A patch of helices that mixes acidic side chains with oily and aromatic ones poses a tricky chemical problem: a binder has to cover the greasy parts without leaving buried charges unpartnered. Here that patch belongs to UPF0122 protein GX834_04245, from a Clostridiaceae bacterium, and the binder is an antibody Fv.

The target, possibly one domain of the protein: MNEMIDPESKHLHICTLLDFYGSLLNDKQREMMTLFYYEDLSLFEISQIKNVSRQAVNSGVHRAVLKLEEFDRELNLVEIFSRNEVLKARLEGAIARSSWPEVEQVLSDWQEVEEPGKGIER

The starting design: VH: EVQLVQSGAEVKKPGESLKISCKGSGYSFDVVFIGWVRQMPGEGLEWLGIILVSDSFTKYSPSFQGQVTISVDKSINTAYLHWSSLKASDTAMYFCARRQYEELGFGQIPMELDPWGQGTLVTVSS VL: EIQMTQSPSTLSASVGDRVTITCRASQSRSIFLAWYQQKPGKAPKLLIYKASRLHSGVPSRFSASGSGTEFTLTISGLQPDDFATYYCQQRNDGPLAFGQGTKVEIK

Computed backbone of the complex, before any changes:
């Protein structure tokens, strides 16, 4: 079932990697990835713009995705951001309910996330 | 800092040609599109198309394909919207707008249409 | 071909009100949805991009949320400057698509 990954979810995931790591790509890769994932241009359209084959575009996109995934394995910014967003939403909810026990629980959980080494355990 | 300045209002007759301009200043990122948006009197916003400034690649709304031509002269950083033969139904306000990406930290942040030109009113009447 | 449908088409409200405008997309492209404000005779102004990110200089009373095919713009504590027409916009699916607009009028 995981092999039947929703193409929309994969696309959004790679856009997220670009949001966090796109400037670590070289200029050629960054431009190609911007055109393909952010501007939603086809492999054919990009091949025409760059005057290369569709296969070359596809290969360049694939390698750039692998680089982005490697950056995230090393830096873990996507997970750190995601966990902080969950904690922030819980805090906002606790405040809206005027629940001091929930506020204390969120702060306790946040303390555990912020401890040295937790964001880079992988 | 980036501004788009459009050419002035036009009053034309049906059948005449027209080319309106959108001049930009300062690009700090290597992917920059200029888009064109139409607004008929009292109506909403309609997308016409975009042009990639560096390569002149254009993409049109299906509704406007063949009715207008979008072009760019990158030596003067100016995009154009061109009609070969105006119709009264072309009477509208026309905006250009930029689509660009900013670098932030290790990543880049996609921006939507910002900035917009001030608009060019095109009036086509006999 | 993404179609964007806004509701309501017109909204009457008073200063201080909380107003909510809804935008529905025919396809799920949530990361690329934007909101614009336009006053008569002026160019549109970007408020929100990437569905929920507040553009620089936009007051914090503006917020947006949504995913999939349904998105909302909320103005908490409507001010006189906020009486305008609001448009949603999806990009990165062929030609860009705007919603038909929502006019926010003084009650």

All structures and binding outcomes here are computed, not measured. Numbering runs sequentially along each chain, without an antibody numbering scheme. Each candidate is built on the current lead, the best design so far, and replaces it only if predicted to bind better.

## Heavy-chain 101

Is heavy-chain Y to L at position 101 better, worse or equivalent? Far worse, by prediction. In CDR-H3, this tyrosine packs against target T34, Y38 and E39 and hydrogen-bonds to E39. Leucine has neither ring nor hydroxyl, which may be why no reliable pose emerges.

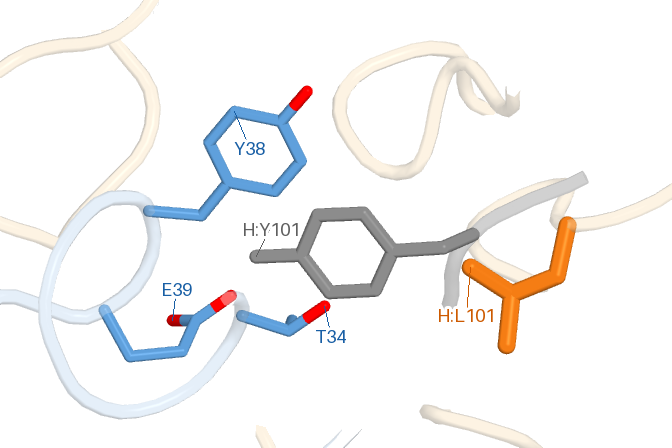
Heavy-chain Y to L at position 101, with the old side chain gray, the new one orange, and target T34, Y38 and E39 blue. Only one of the repeated predictions is pictured each time, with dashes for its possible hydrogen bonds; some don't hold up in repeat predictions, and the text doesn't count them.

## Heavy-chain 30, light-chain 91

Do heavy-chain D to R at position 30 and light-chain R to M at position 91 make a better binder? No, a much worse one is predicted. Heavy-chain D30 only grazes target D27 and R30, while light-chain R91 forms a salt bridge with target E39. Losing that bridge could matter, but the docking is too uncertain to separate the substitutions.

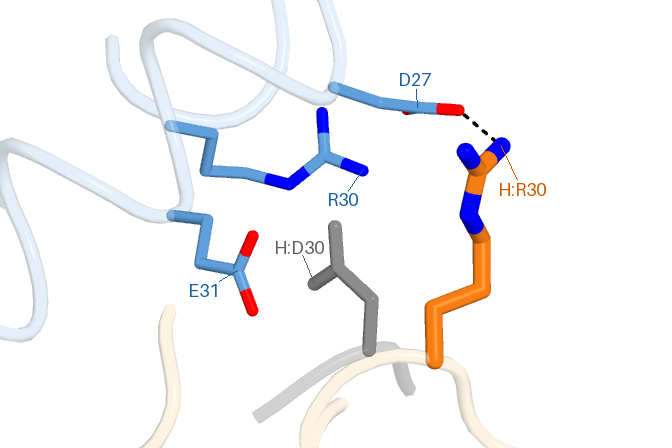
Heavy-chain D to R at position 30, near target D27, R30 and E31.

## Heavy-chain 101 again

Does heavy-chain Y to R at position 101 grip the target more tightly? Seemingly not; the modelled grip loosens sharply, with no dependable pose. Arginine could in principle pair with target E39, but charge apparently cannot replace the tyrosine's fit.

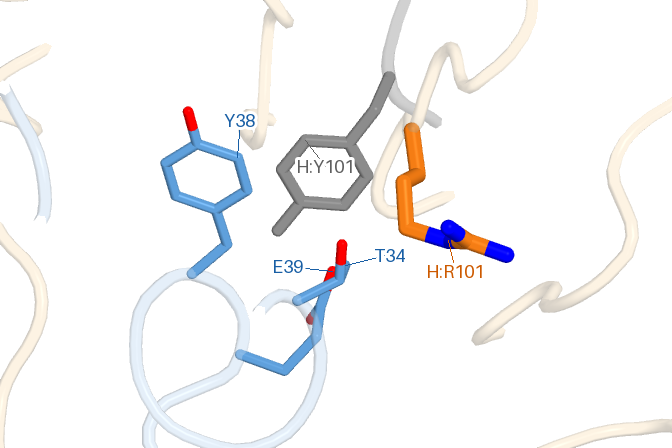
Heavy-chain Y to R at position 101, near target T34, Y38 and E39.

## Heavy-chain 31

What's the verdict on heavy-chain V to Y at position 31? Unfavorable, with weaker predicted binding. This CDR-H1 valine rests against target E31 and T34. The candidate has no convincing placement, perhaps because tyrosine is too bulky here.

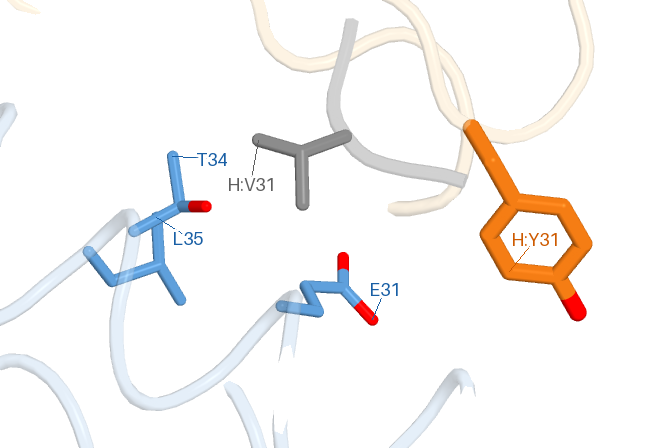
Heavy-chain V to Y at position 31, near target E31, T34 and L35.

## Heavy-chain 110, light-chain 93

Do heavy-chain P to K at position 110 and light-chain D to Y at position 93 weaken or strengthen binding? They weaken it, in the model. The proline lies against target Y38, whereas lysine finds no lasting partner. The tyrosine removes a like-charge pairing with target D40 and reaches target H11. But the pose shifts, costing heavy-chain K59 its salt bridge to target E45 and heavy-chain F106 its backbone bonds to target G22 and S23. New contacts elsewhere apparently don't compensate.

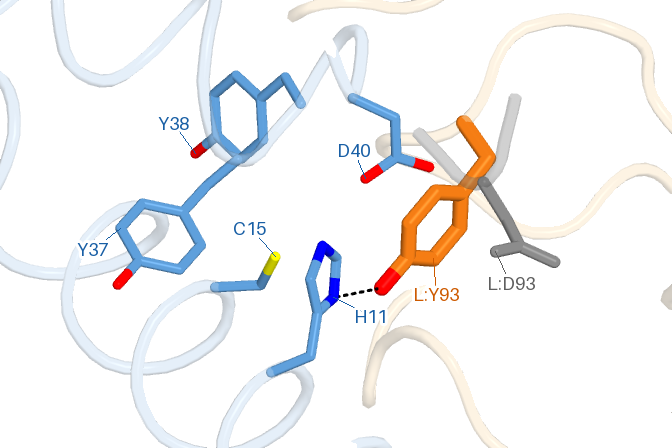
Light-chain D to Y at position 93, near target H11, Y38 and D40, with the old binder laid onto the new pose.

## Heavy-chain 106, light-chain 92

Are heavy-chain F to L at position 106 and light-chain N to S at position 92 bad news? Yes, predicted binding suffers. The leucine keeps target L24 and trades L75 for L77, but drops the backbone bonds to G22 and L24. Light-chain 92 skims target D40 either way, while neighboring R91 loses its bridge to target E39. Either substitution could be responsible.

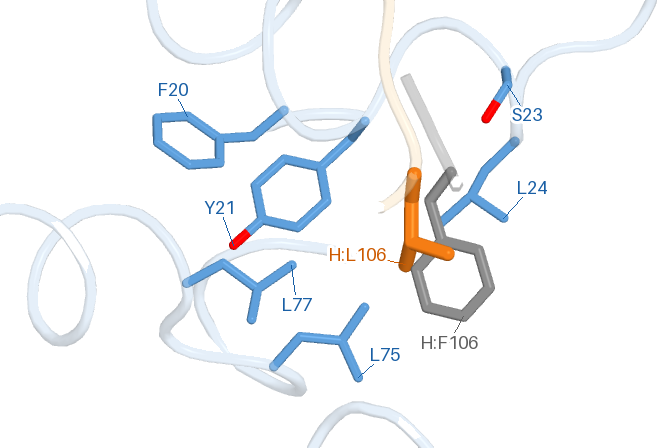
Heavy-chain F to L at position 106, near target S23, L24, L75 and L77.

## Heavy-chain 57

How does heavy-chain F to P at position 57 compare? It is computed to be far worse, with no trustworthy pose. This CDR-H2 ring covers target L41, E45 and I49, a largely oily patch. Proline offers less surface and may also distort the backbone.

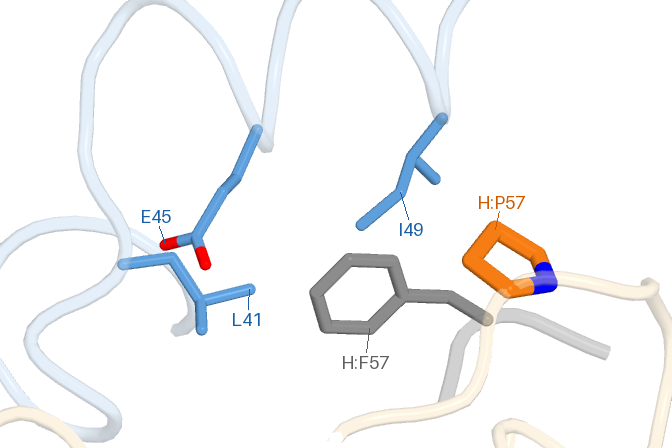
Heavy-chain F to P at position 57, laid onto the earlier pose near target L41, E45 and I49.

## Heavy-chain 108

Does heavy-chain Q to I at position 108 improve the binder? Yes, predicted binding improves, making this the current lead. Glutamine packs against target R30 and Y38 and hydrogen-bonds to T34. Isoleucine gives up that bond but keeps the packing, adds target G22, and makes backbone hydrogen bonds to target L18 and Y38. Heavy-chain D30 also gains a salt bridge with target R30. A branched, nonpolar side chain plausibly seats the loop more snugly.

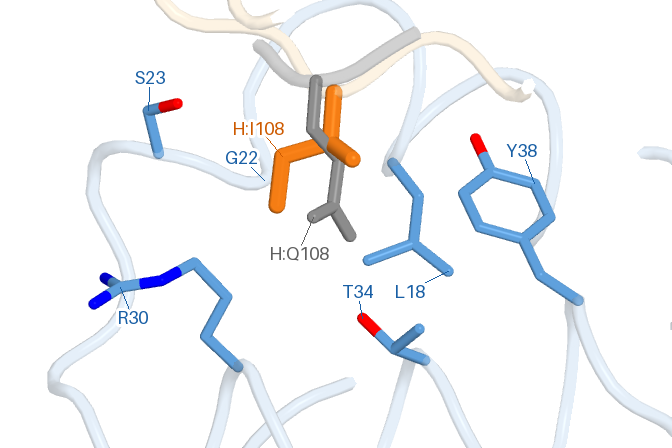
Heavy-chain Q to I at position 108, near target L18, G22, R30, T34 and Y38.

## Heavy-chain 108 again

Does heavy-chain I to K at position 108 hold on more tightly? Seemingly not; the computed grip loosens. Lysine loses isoleucine's packing and backbone bonds, merely brushing target D19, S23 and Y38. Heavy-chain Y101 also slips off target T34 and Y38. This spot appears to prefer compact packing to a flexible charge.

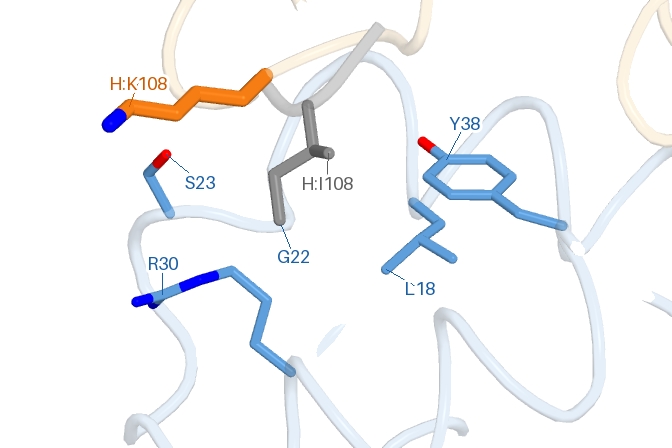
Heavy-chain I to K at position 108, near target L18, G22, R30 and Y38.

## Heavy-chain 101, light-chain 29

What's the verdict on heavy-chain Y to V at position 101 with light-chain R to L at position 29? Strongly unfavorable for predicted binding, and the pose is unresolved. Valine removes the ring and hydroxyl, while leucine cannot keep the arginine's salt bridge, which in this lead goes to target E8. Both losses may contribute.

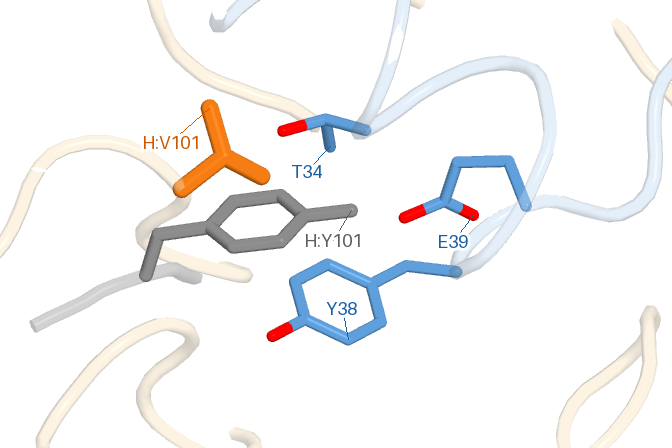
Heavy-chain Y to V at position 101, near target T34, Y38 and E39.

## Heavy-chain 59 and 109

Do heavy-chain K to R at position 59 and I to R at position 109 weaken or strengthen binding? Neither; the prediction stays about level, so the lead stands. At 59, arginine preserves the salt bridge to target E45. At 109, it gives up isoleucine's packing on target D19 and finds no steady partner, despite their opposite charges.

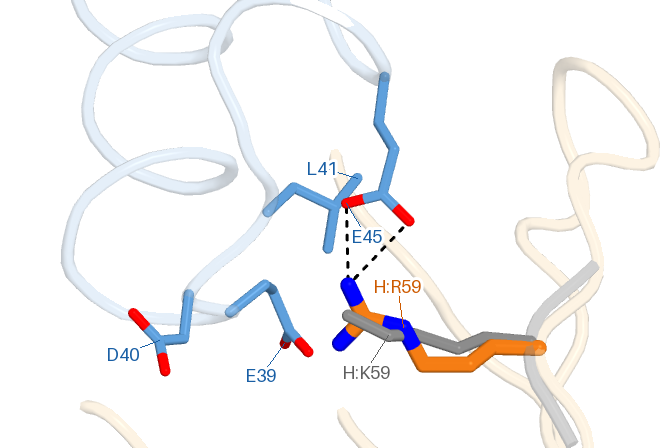
Heavy-chain K to R at position 59, near target L41 and E45.

## Heavy-chain 33 and 57

Do heavy-chain F to H at position 33 and F to K at position 57 spell trouble? Yes, predicted binding suffers badly, and no credible pose remains. Heavy-chain F33 packs against target L35 and E39, and heavy-chain F57 against target L41, E45 and I49. More polar replacements probably suit these contacts poorly, though their effects can't be separated.

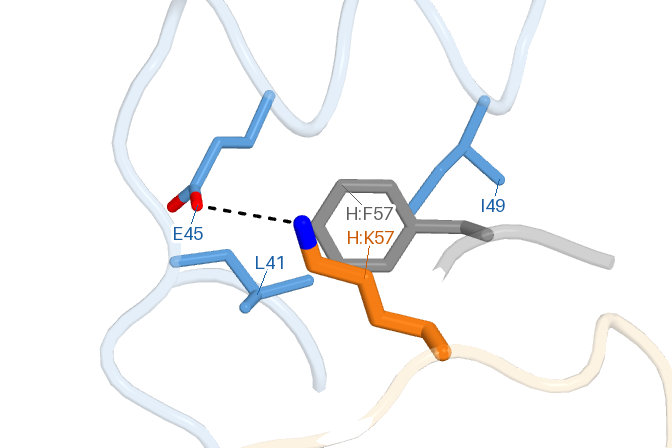
Heavy-chain F to K at position 57, near target L41, E45 and I49.

## Heavy-chain 52 and 107

Are heavy-chain L to G at position 52 and G to A at position 107 better, worse or equivalent? Far worse in the model, which cannot place the binder confidently. Removing the leucine side chain sacrifices packing on target I49. The glycine at 107 bonds through its backbone to target F20 and S23, where even a methyl group might intrude.

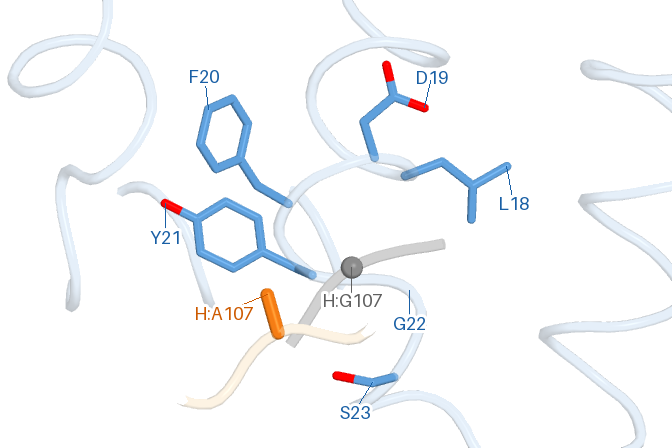
Heavy-chain G to A at position 107, near target F20, G22 and S23.

## Heavy-chain 33 and 106

Does heavy-chain F to L at both positions 33 and 106 make a better binder? No, it is predicted to be about the same, and neither is kept. Heavy-chain L33 retains target E39 but releases L35, which heavy-chain L52 picks up. Heavy-chain L106 loses target L75 but keeps L24 and the backbone bonds to G22 and S23. Leucine seems tolerable there when those bonds survive.

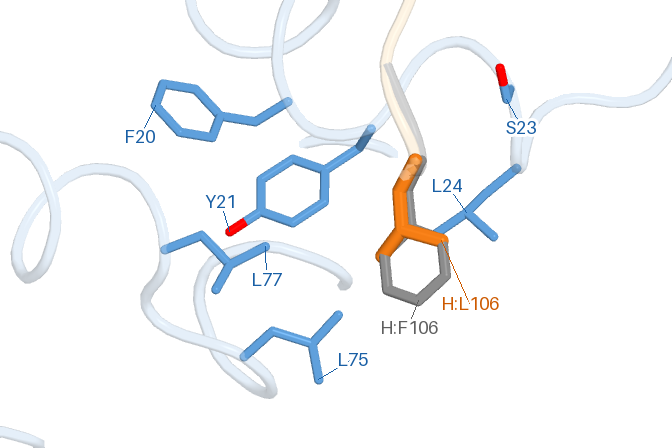
Heavy-chain F to L at position 106, near target S23, L24 and L75.

## Heavy-chain 99 and 108

Do heavy-chain R to K at position 99 and I to P at position 108 tighten the hold? Seemingly not; the predicted hold weakens greatly, without a settled pose. Lysine keeps the charge but may miss arginine's salt bridge to target E39. Proline lacks a backbone NH and could disrupt the bonding to target L18 and Y38.

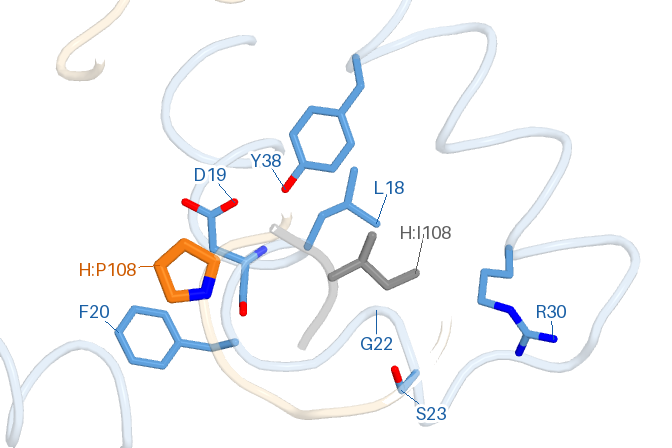
Heavy-chain I to P at position 108, laid onto the earlier pose near target L18, G22, R30 and Y38.

## Heavy-chain 33, light-chain 32

What's the verdict on heavy-chain F to L at position 33 with light-chain F to Y at position 32? Favorable: predicted binding improves, and both enter the current lead. The light-chain ring still packs against target C15 and Y38, but now also meets D19 and hydrogen-bonds to D19 and the C15 backbone. Heavy-chain L33 again hands target L35 to heavy-chain L52. The new hydroxyl is an appealing explanation, though it is never tested alone.

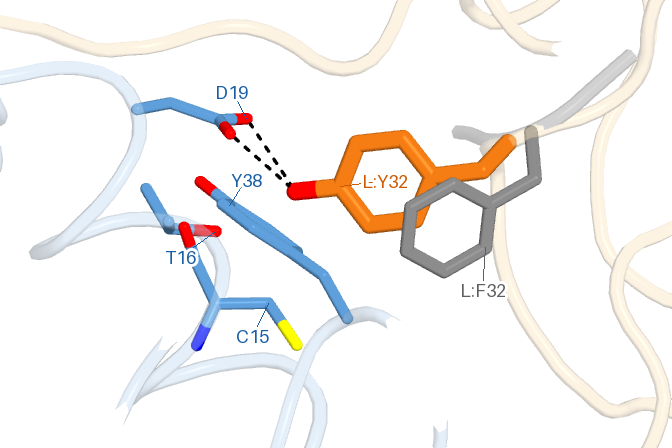
Light-chain F to Y at position 32, near target C15, D19 and Y38.

## Heavy-chain 57 and 101

Do heavy-chain F to K at position 57 and Y to I at position 101 weaken or strengthen binding? They weaken it greatly, by prediction. Lysine keeps target I49 but loses L41 and E45. Isoleucine hardly reaches target T34 and Y38 and cannot hydrogen-bond to E39. Both positions appear to miss their rings.

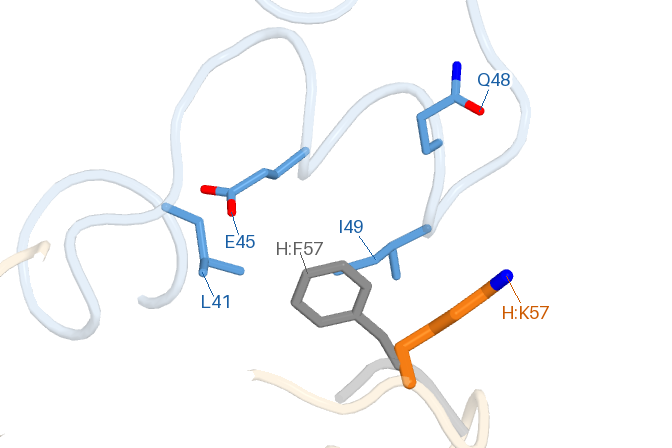
Heavy-chain F to K at position 57, near target L41, E45 and I49.

## What this target wants

The best design carries heavy-chain Q to I at position 108, heavy-chain F to L at position 33 and light-chain F to Y at position 32. It is predicted to bind far better than the start, with moderate confidence in the interface.

Its sequence: VH: EVQLVQSGAEVKKPGESLKISCKGSGYSFDVVLIGWVRQMPGEGLEWLGIILVSDSFTKYSPSFQGQVTISVDKSINTAYLHWSSLKASDTAMYFCARRQYEELGFGIIPMELDPWGQGTLVTVSS VL: EIQMTQSPSTLSASVGDRVTITCRASQSRSIYLAWYQQKPGKAPKLLIYKASRLHSGVPSRFSASGSGTEFTLTISGLQPDDFATYYCQQRNDGPLAFGQGTKVEIK

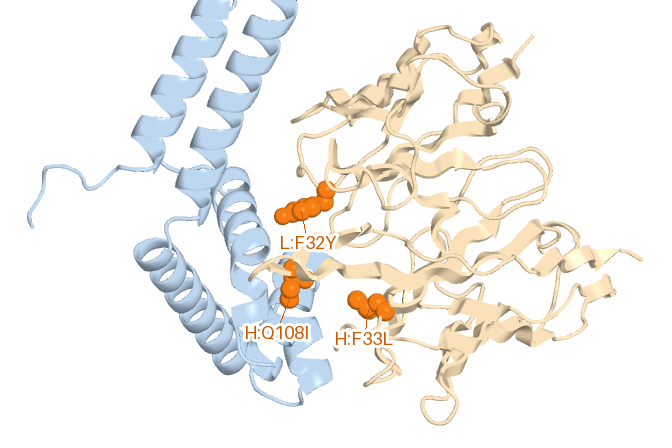
The final complex, with the target pale blue, the binder pale orange, and side chains that differ from the start as orange spheres.

The predictions favor tyrosine at heavy-chain 101, against target T34, Y38 and E39, and phenylalanine at heavy-chain 57, over target L41 and I49. They favor a CDR-H3 whose backbone bonds along target L18 to S23, with a hydrophobic residue at 106, glycine at 107 and isoleucine at 108. Light-chain 32 appears to suit a ring that can hydrogen-bond to target D19, and heavy-chain 33 accepts leucine.

Positive charge fits where it has a definite partner: heavy-chain 59 with target E45, heavy-chain 99 with target E39, and light-chain 29 and 50 with target E8 and D19. The predictions argue against bulk at heavy-chain 31, replacing the rings at heavy-chain 57 and 101, and trading packing for charge at heavy-chain 108 just because the target is acidic.